Scientist: What is the target, and where is the site?

Colleague: It is a YciI-like protein from Salegentibacter, possibly a single domain of it. The site spans a charged helical surface and a neighbouring strand. Structures and outcomes here are all computed, and none is measured.

Scientist: The target sequence is: MNYFILKYSLIPTYMEERGKYRDEHLKLAKDYAERGLLVIGGALADPADEAILVFKTESEKEVAEFARKDPYVQNGLIAKTEIRKWNVVIGNCFEG

The starting binder, a nanobody, is: QVQLVETGGGLVQPGGSLRLSCAASGFLDEDASMGWARQVPGKGLEWVSYIFSDGSTKYQDSVKGRFTISRDNAKSTVYLQMNSLKPEDTAVYYCATLQYNPEKRRLEFSWGQGTQVTVSS

A model of the two together, with the target as the first chain:
């Protein structure tokens, strides 16, 4: 198991357009969280121009699969994705 | 890089059927999702259907029950069976893939050149 960051660059109209897809997006995210794969996720504030999602998965492939199934990606609310492996060393939520 | 070639478009009467095919050549990740979008005259580009590597599918509400997406992984080909066609289905239909690029560490869309579907009496 490894830690990964999925970063979404959000389009400028993301907050206005997400409502149509939000229930499906949250259902996907909740499924991954219940399976222990999605650790924490959310959009940045002021401005809401990026979202950060932290995964604990065997490989980057599971993170890419989440993004491929995400209605936000499918429907063009995400200008750019980035997946990076994260060498986690400290925190309350991690078994070091 | 993946290249996508659509075939199967044409002129059909309302209520008719067409089957679109999209062959991928070059690199296509086995985990890639594949699908169809369309450019309706006077409107923007809209997605129609996606199929994922696990075989699951999604459809725009306006085509549910009339269109069926499928894929043949051995041939790197995705199909769109379009039944009960209506004049509002008239569009250029584009094949698309969404795959992970491990060198750039991001998901990337790729698009075909499109095939015209015209539904008219």
């Amino acid at each position: 198991m490894n830690y990964f960051i999925l970063k979404y660059s959000l389009i400028p109209t993301y907050m206005e357009e997400r409502g149509k897809y939000r229930d499906e997006h949250l259902k996907l995210a909740k499924d991954y969280a219940e399976r222990g794969l999605l650790v924490i996720g959310g959009a940045l504030a002021d401005p809401a121009d990026e979202a950060i999602l932290v995964f604990k998965t065997e490989s980057e492939k599971e993170v890419a699969e989440f993004a491929r199934k995400d209605p936000y990606v499918q429907n063009g609310l995400i200008a750019k994705t980035e997946i990076r492996k994260w060498n986690v060393v400290i925190g309350n939520c991690f078994e070091g | 890089q993946v290249q996508l070639v659509e075939t199967g478009g044409g002129l059909v009467q309302p209520g008719g059927s067409l089957r679109l095919s999209c062959a991928a050549s070059g690199f296509l990740d086995e985990d890639a999702s594949m699908g169809w979008a369309r450019q309706v005259p006077g409107k923007g580009l809209e997605w129609v259907s996606y199929i994922f590597s696990d075989g699951s599918t999604k459809y725009q509400d306006s085509v549910k029950g009339r269109f069926t997406i499928s894929r043949d992984n051995a041939k790197s080909t995705v199909y769109l069976q379009m039944n009960s066609l209506k004049p509002e289905d008239t569009a250029v239909y584009y094949c698309a893939t969404l795959q992970y690029n491990p060198e750039k560490r991001r998901l990337e869309f790729s698009w075909g050149q499109g095939t015209q579907v015209t539904v008219s009496s």

Numbering runs sequentially along each chain, without an antibody scheme. How do they meet?

Colleague: The binder's CDR1 touches target R68, CDR2 faces target E24, K69 and Q74, and CDR3 reaches from a helix to the strand at target T81 to R84. Each variant is compared with the template, the best design so far.

Scientist: What does S33K/D54W do?

Colleague: Predicted affinity is far lower, and no reliable pose emerges. In CDR2, tryptophan cannot keep D54's salt bridge to target K69, while the new CDR1 lysine may repel target R68.

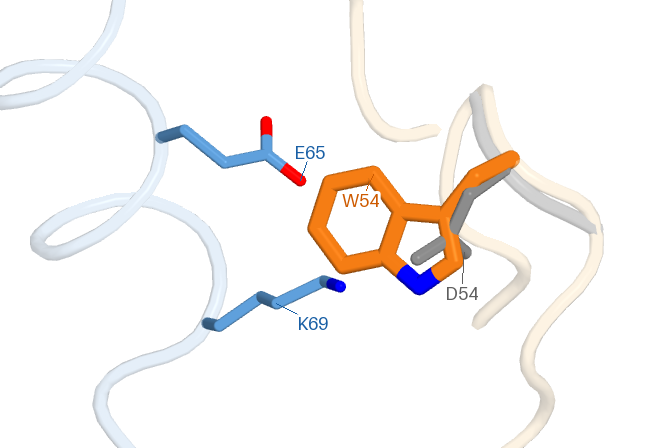
D54W overlaid on the template's pose by target E65 and K69, with the old side chain gray, the new orange and target residues blue. Here and below, any dashes link polar atoms that lie close in one sampled model; the text counts only contacts that most of the models share.

Scientist: And S53N/D54Y/R105L/R106Y?

Colleague: The modelled interface deteriorates sharply, leaving the binder's placement uncertain. D54's charge goes again, as does the CDR3 arginine that lay against target R84 and paired its backbone with target I83. Neither can be singled out.

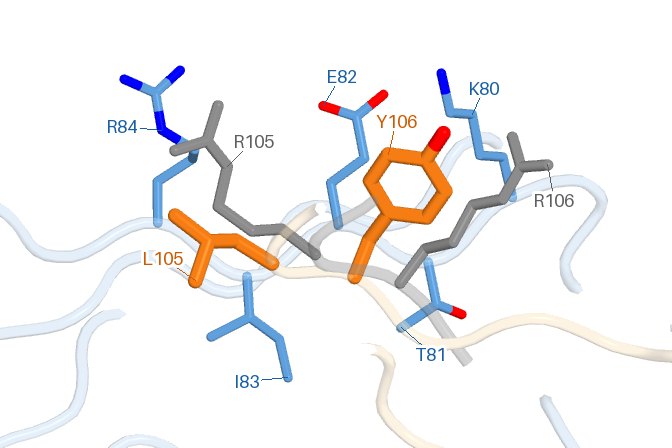
R105L/R106Y beside target K80 to R84.

Scientist: How about F52K/L98V?

Colleague: It is predicted to weaken binding greatly, with no dependable pose. Binder F52 rested on target K69, and L98 on target R68. The long stems of these basic residues offer hydrophobic surface, which a like-charged lysine and a shorter valine may cover poorly.

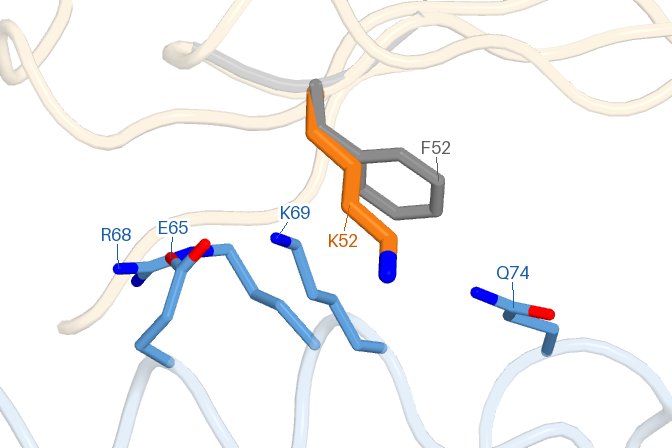
F52K overlaid on the template's pose near target R68 and K69.

Scientist: What happens with K58H/F109I?

Colleague: Predicted affinity is lower. Binder K58 made a salt bridge to target E24 and a hydrogen bond to target Q74; histidine, shorter and mostly neutral, keeps neither. I109 loses the phenylalanine's faint touch on target V73 and Q74.

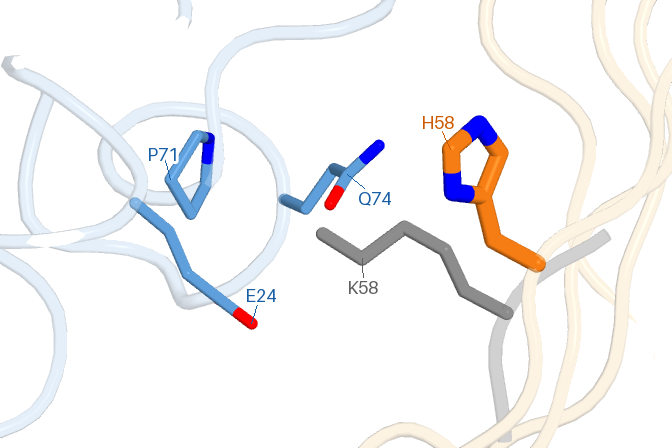
K58H with target E24, P71 and Q74.

Scientist: And D31Y/R106N?

Colleague: The modelled interface deteriorates badly, which the contacts do not explain. In CDR1, Y31 keeps the backbone hydrogen bond to target R68 and adds packing on target K61. Binder position 106 is marginal before and after.

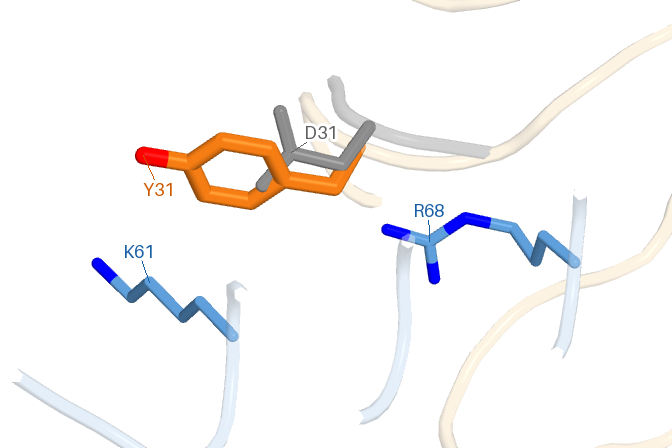
D31Y with target K61 and R68.

Scientist: What about S56D/K58R/Y100R?

Colleague: This variant is predicted to weaken binding. Binder R100 gains a salt bridge to target E60 but loses the tyrosine's packing on target I83. R58 trades target E24 and Q74 for the backbone of target K69, which D56 only brushes. The losses apparently outweigh the gains, including new packing by binder R106.

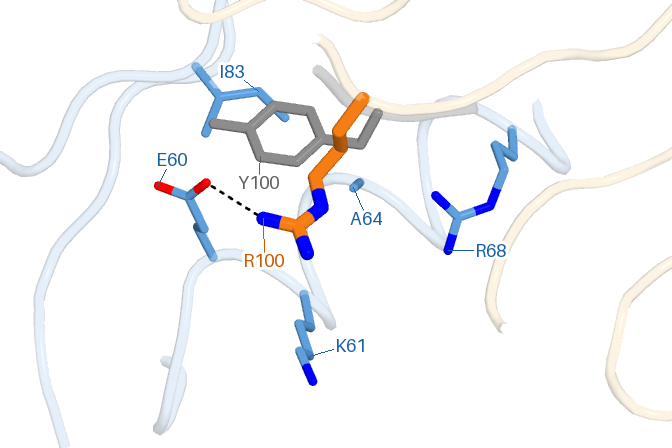
Y100R among target E60, A64 and I83.

Scientist: How does S53G/F109K fare?

Colleague: The modelled interface improves, and this becomes the template. The contacts offer little explanation: G53 loses serine's faint touch on target E65, and K109 skims target V73 and Q74 as phenylalanine did.

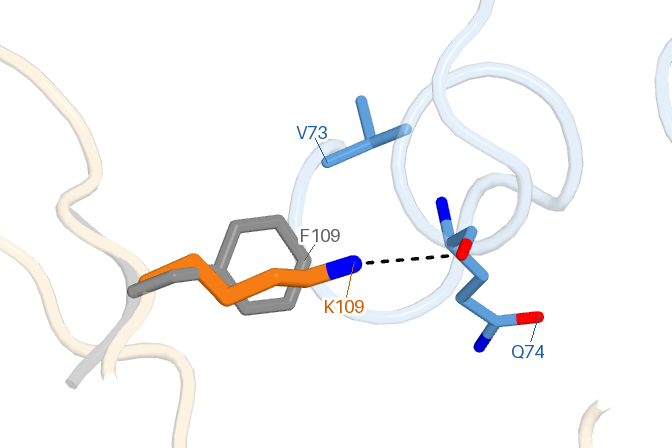
F109K beside target V73 and Q74.

Scientist: And S33T/L98I/L107P/K109R?

Colleague: Predicted affinity is much lower, and the pose is unresolved. Binder L107 packed on target A67, R68 and T81, with a backbone hydrogen bond to T81. Proline lacks a backbone NH and constrains the loop, making it a plausible culprit, though it is not tested alone.

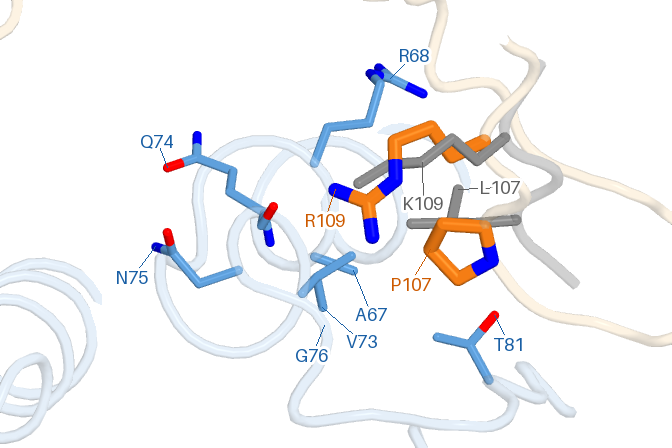
L107P/K109R overlaid on the template's pose near target A67, R68, Q74 and T81.

Scientist: What does F52M/D54L/L98R/R106N give?

Colleague: A large deterioration of the modelled interface, with no trustworthy pose. Target K69 is denied both its aromatic and its acidic partner, and arginine at binder 98 would bring positive charge towards target R68.

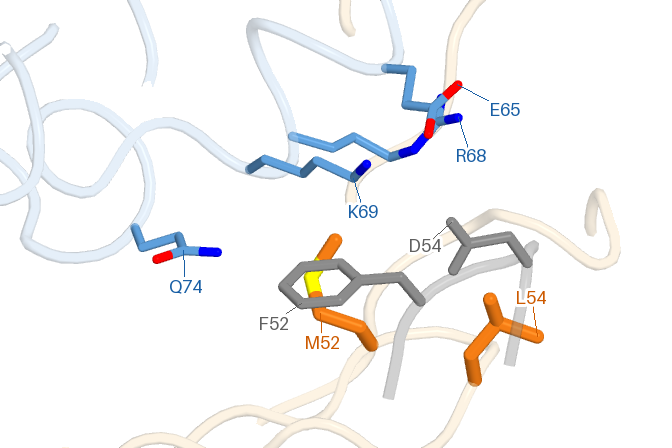
F52M/D54L near target E65, R68 and K69.

Scientist: And F52W/Y100Q/R105D?

Colleague: It is predicted to weaken binding severely, and the binder finds no settled position. Aspartate might seem a good match for target R84, but it lacks arginine's long packing surface. Glutamine also removes the ring lying on target E60, A64 and I83, and tryptophan may crowd target K69.

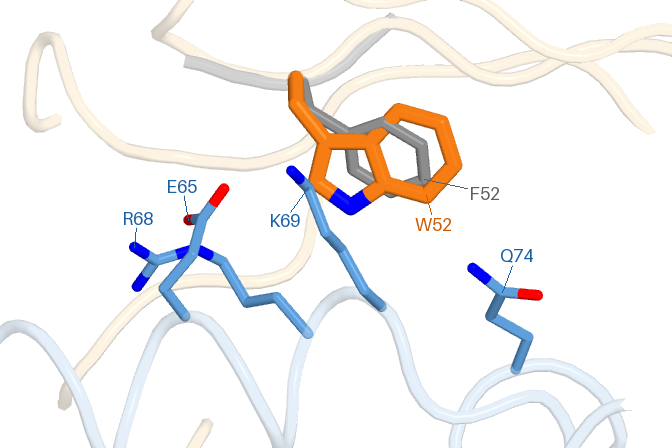
F52W overlaid on the template's pose near target K69 and Q74.

Scientist: What about L107R/K109V?

Colleague: Predicted affinity falls a long way, without a credible pose. Arginine would put a charge where leucine packed beside target A67 and R68, probably a poor fit. Valine replaces a lysine that made only slight contact.

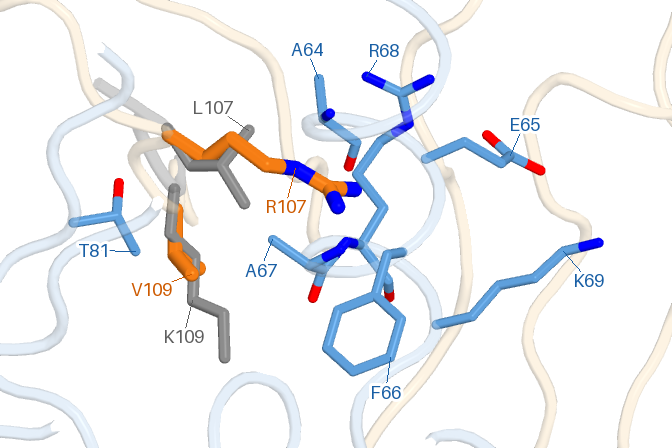
L107R/K109V overlaid on the template's pose near target A67, R68 and T81.

Scientist: How does A32D/L98E/L107I compare?

Colleague: The modelled interface deteriorates. Binder E98 still lies against target R68, but forms no salt bridge and loses leucine's contact with target V73. I107 exchanges target R68 for A64, and D32 stays peripheral. Acids near an arginine do not necessarily pair with it.

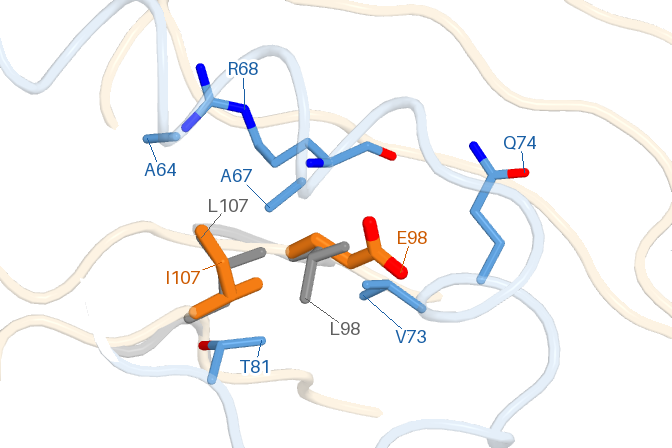
L107I/L98E with target A64, A67, R68 and V73.

Scientist: And S56G/K58R/R106T/L107E?

Colleague: Predicted affinity is far lower. Binder E107 does form a salt bridge with target R68, and T106 hydrogen-bonds to target T81. However, leucine's packing on target A67 and T81 disappears, R58 lacks the bridge to target E24, and G56 makes no lasting contact. The new polar bonds seem not to compensate.

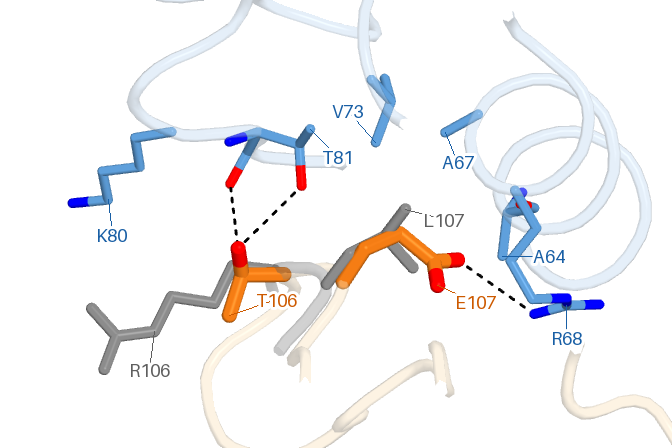
L107E/R106T with target A67, R68 and T81.

Scientist: What does F52M/D54Q do?

Colleague: It is predicted to weaken binding. Methionine still packs on target K69 and also reaches target R68, but glutamine gives up the K69 salt bridge. Removing aspartate's repulsion with target E65 does not appear to repay that.

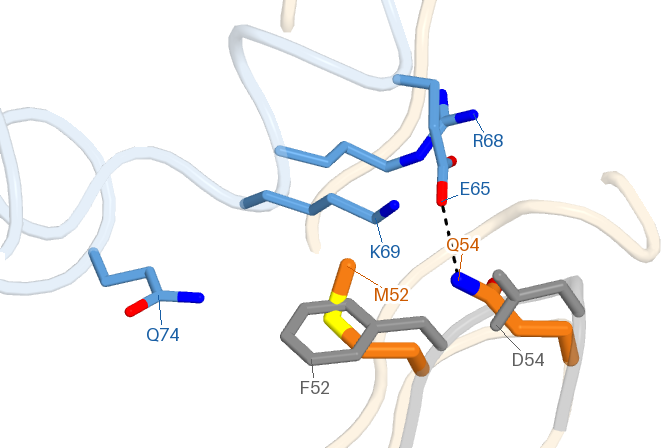
F52M/D54Q with target E65, R68 and K69.

Scientist: And D31E/Y50L/L107V?

Colleague: Predicted affinity is higher, so these mutations join the template. Binder E31 keeps the backbone bond to target R68, and L50 packs on target Q74 as tyrosine did. V107 retains its backbone bond to target T81 and its packing on R68, while shifting towards target A64. Which mutation helps is unclear.

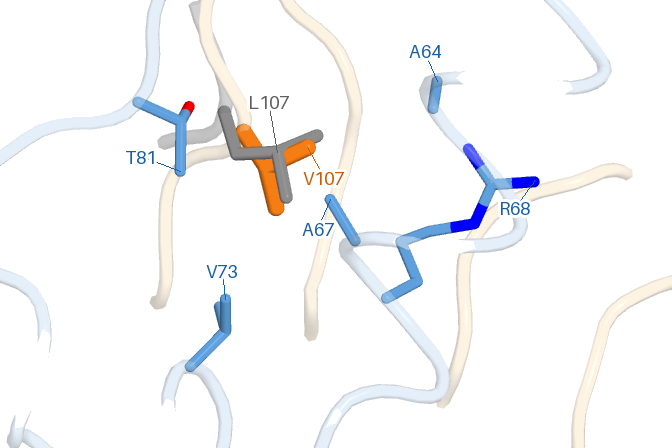
L107V among target A64, A67, R68 and T81.

Scientist: What about F52Y/S56E/P102Y/R106S?

Colleague: The modelled interface improves, giving a new template. Binder Y52 stays on target K69 and adds a hydrogen bond to target Q74, while E56 forms a salt bridge with K69. Y102 packs on target E60 and K61, where proline had no steady contact, and S106 hydrogen-bonds to target T81. Each adds a contact, so none takes sole credit.

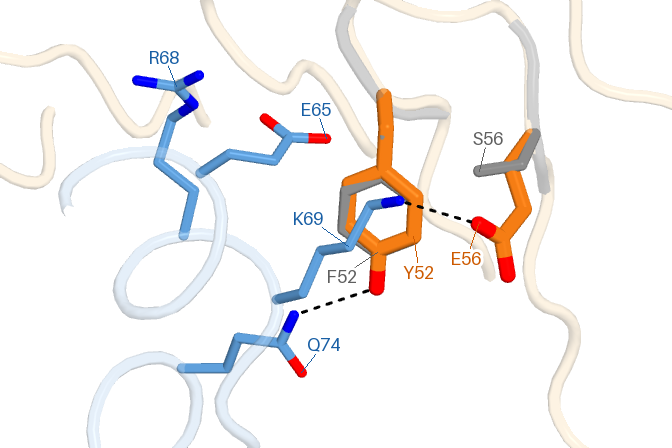
F52Y/S56E with target K69 and Q74.

Scientist: And D54G/L98A/R105S/S106V?

Colleague: It is predicted to weaken binding drastically, with no well-defined pose. The smaller residues remove a bridge to target K69 and side chains that covered target R68, Q74 and R84. Valine also lacks serine's hydroxyl for bonding to target T81.

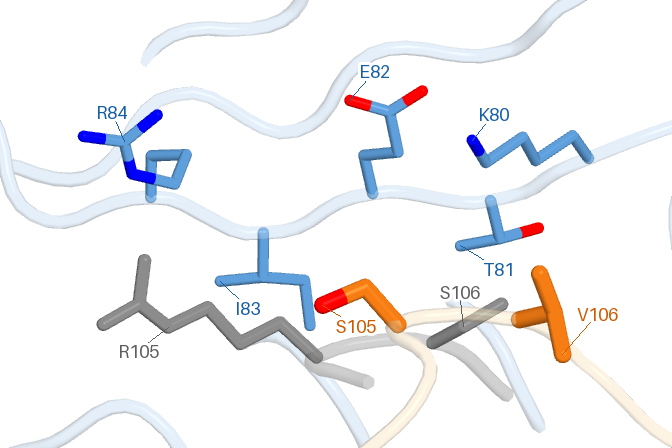
R105S/S106V along target K80 to R84.

Scientist: How does A32R/Y100E/R105Q fare?

Colleague: Predicted affinity is much lower, and no convincing pose is found. Glutamate would replace a ring that packed on and hydrogen-bonded to target E60 with a like charge. R32 may repel target R68, and Q105 may cover target R84 less well.

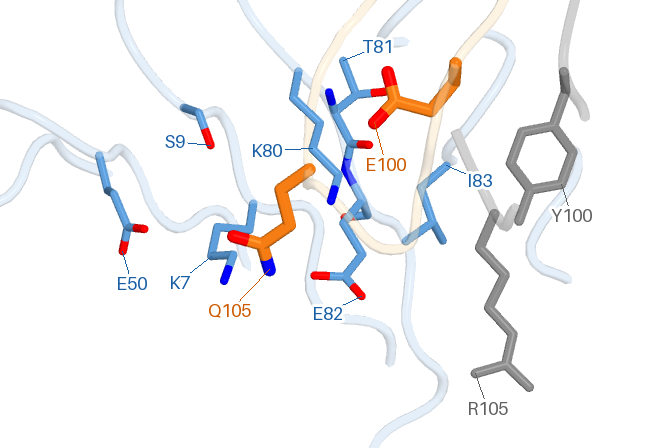
Y100E/R105Q overlaid on the template's pose near target K80 to I83.

Scientist: Which design is best overall?

Colleague: The one combining S53G/F109K, D31E/Y50L/L107V and F52Y/S56E/P102Y/R106S. Its predicted affinity is far higher than at the start, and its interface is modelled with confidence. Its sequence is: QVQLVETGGGLVQPGGSLRLSCAASGFLDEEASMGWARQVPGKGLEWVSLIYGDGETKYQDSVKGRFTISRDNAKSTVYLQMNSLKPEDTAVYYCATLQYNYEKRSVEKSWGQGTQVTVSS

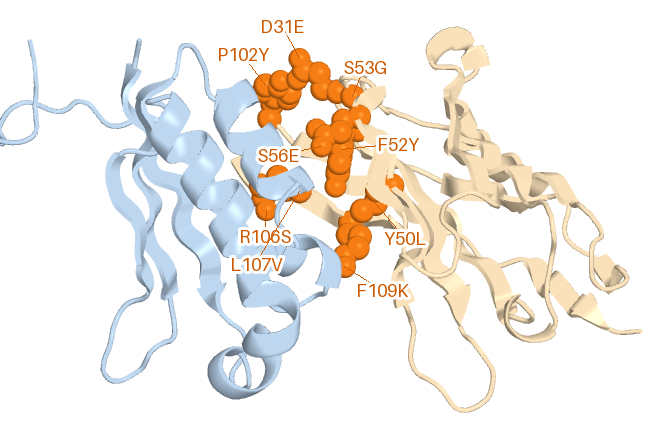
The final complex, with the target pale blue, the binder pale orange and side chains that differ from the start as orange spheres.

Scientist: So what does this target want?

Colleague: In CDR2, the predictions favor acids at binder 54 and 56 and a tyrosine at 52 around target K69, with lysine at 58 reaching target E24 and Q74. In CDR1, binder E31 bonds to target R68's backbone-side partner through its own main chain and, in the final model, bridges to target K61.

In CDR3, they favor leucine at 98 and a compact hydrophobic residue at 107 against target R68, and tyrosines at 100 and 102 over target E60. Along the target's strand, they favor S106 for T81 and R105 for I83 and R84, despite the like charge.

They argue against charge at binder 98, 100 or 107, proline at 107, and replacing D54, K58 or R105. Since mutations always come in groups, these preferences remain inferences.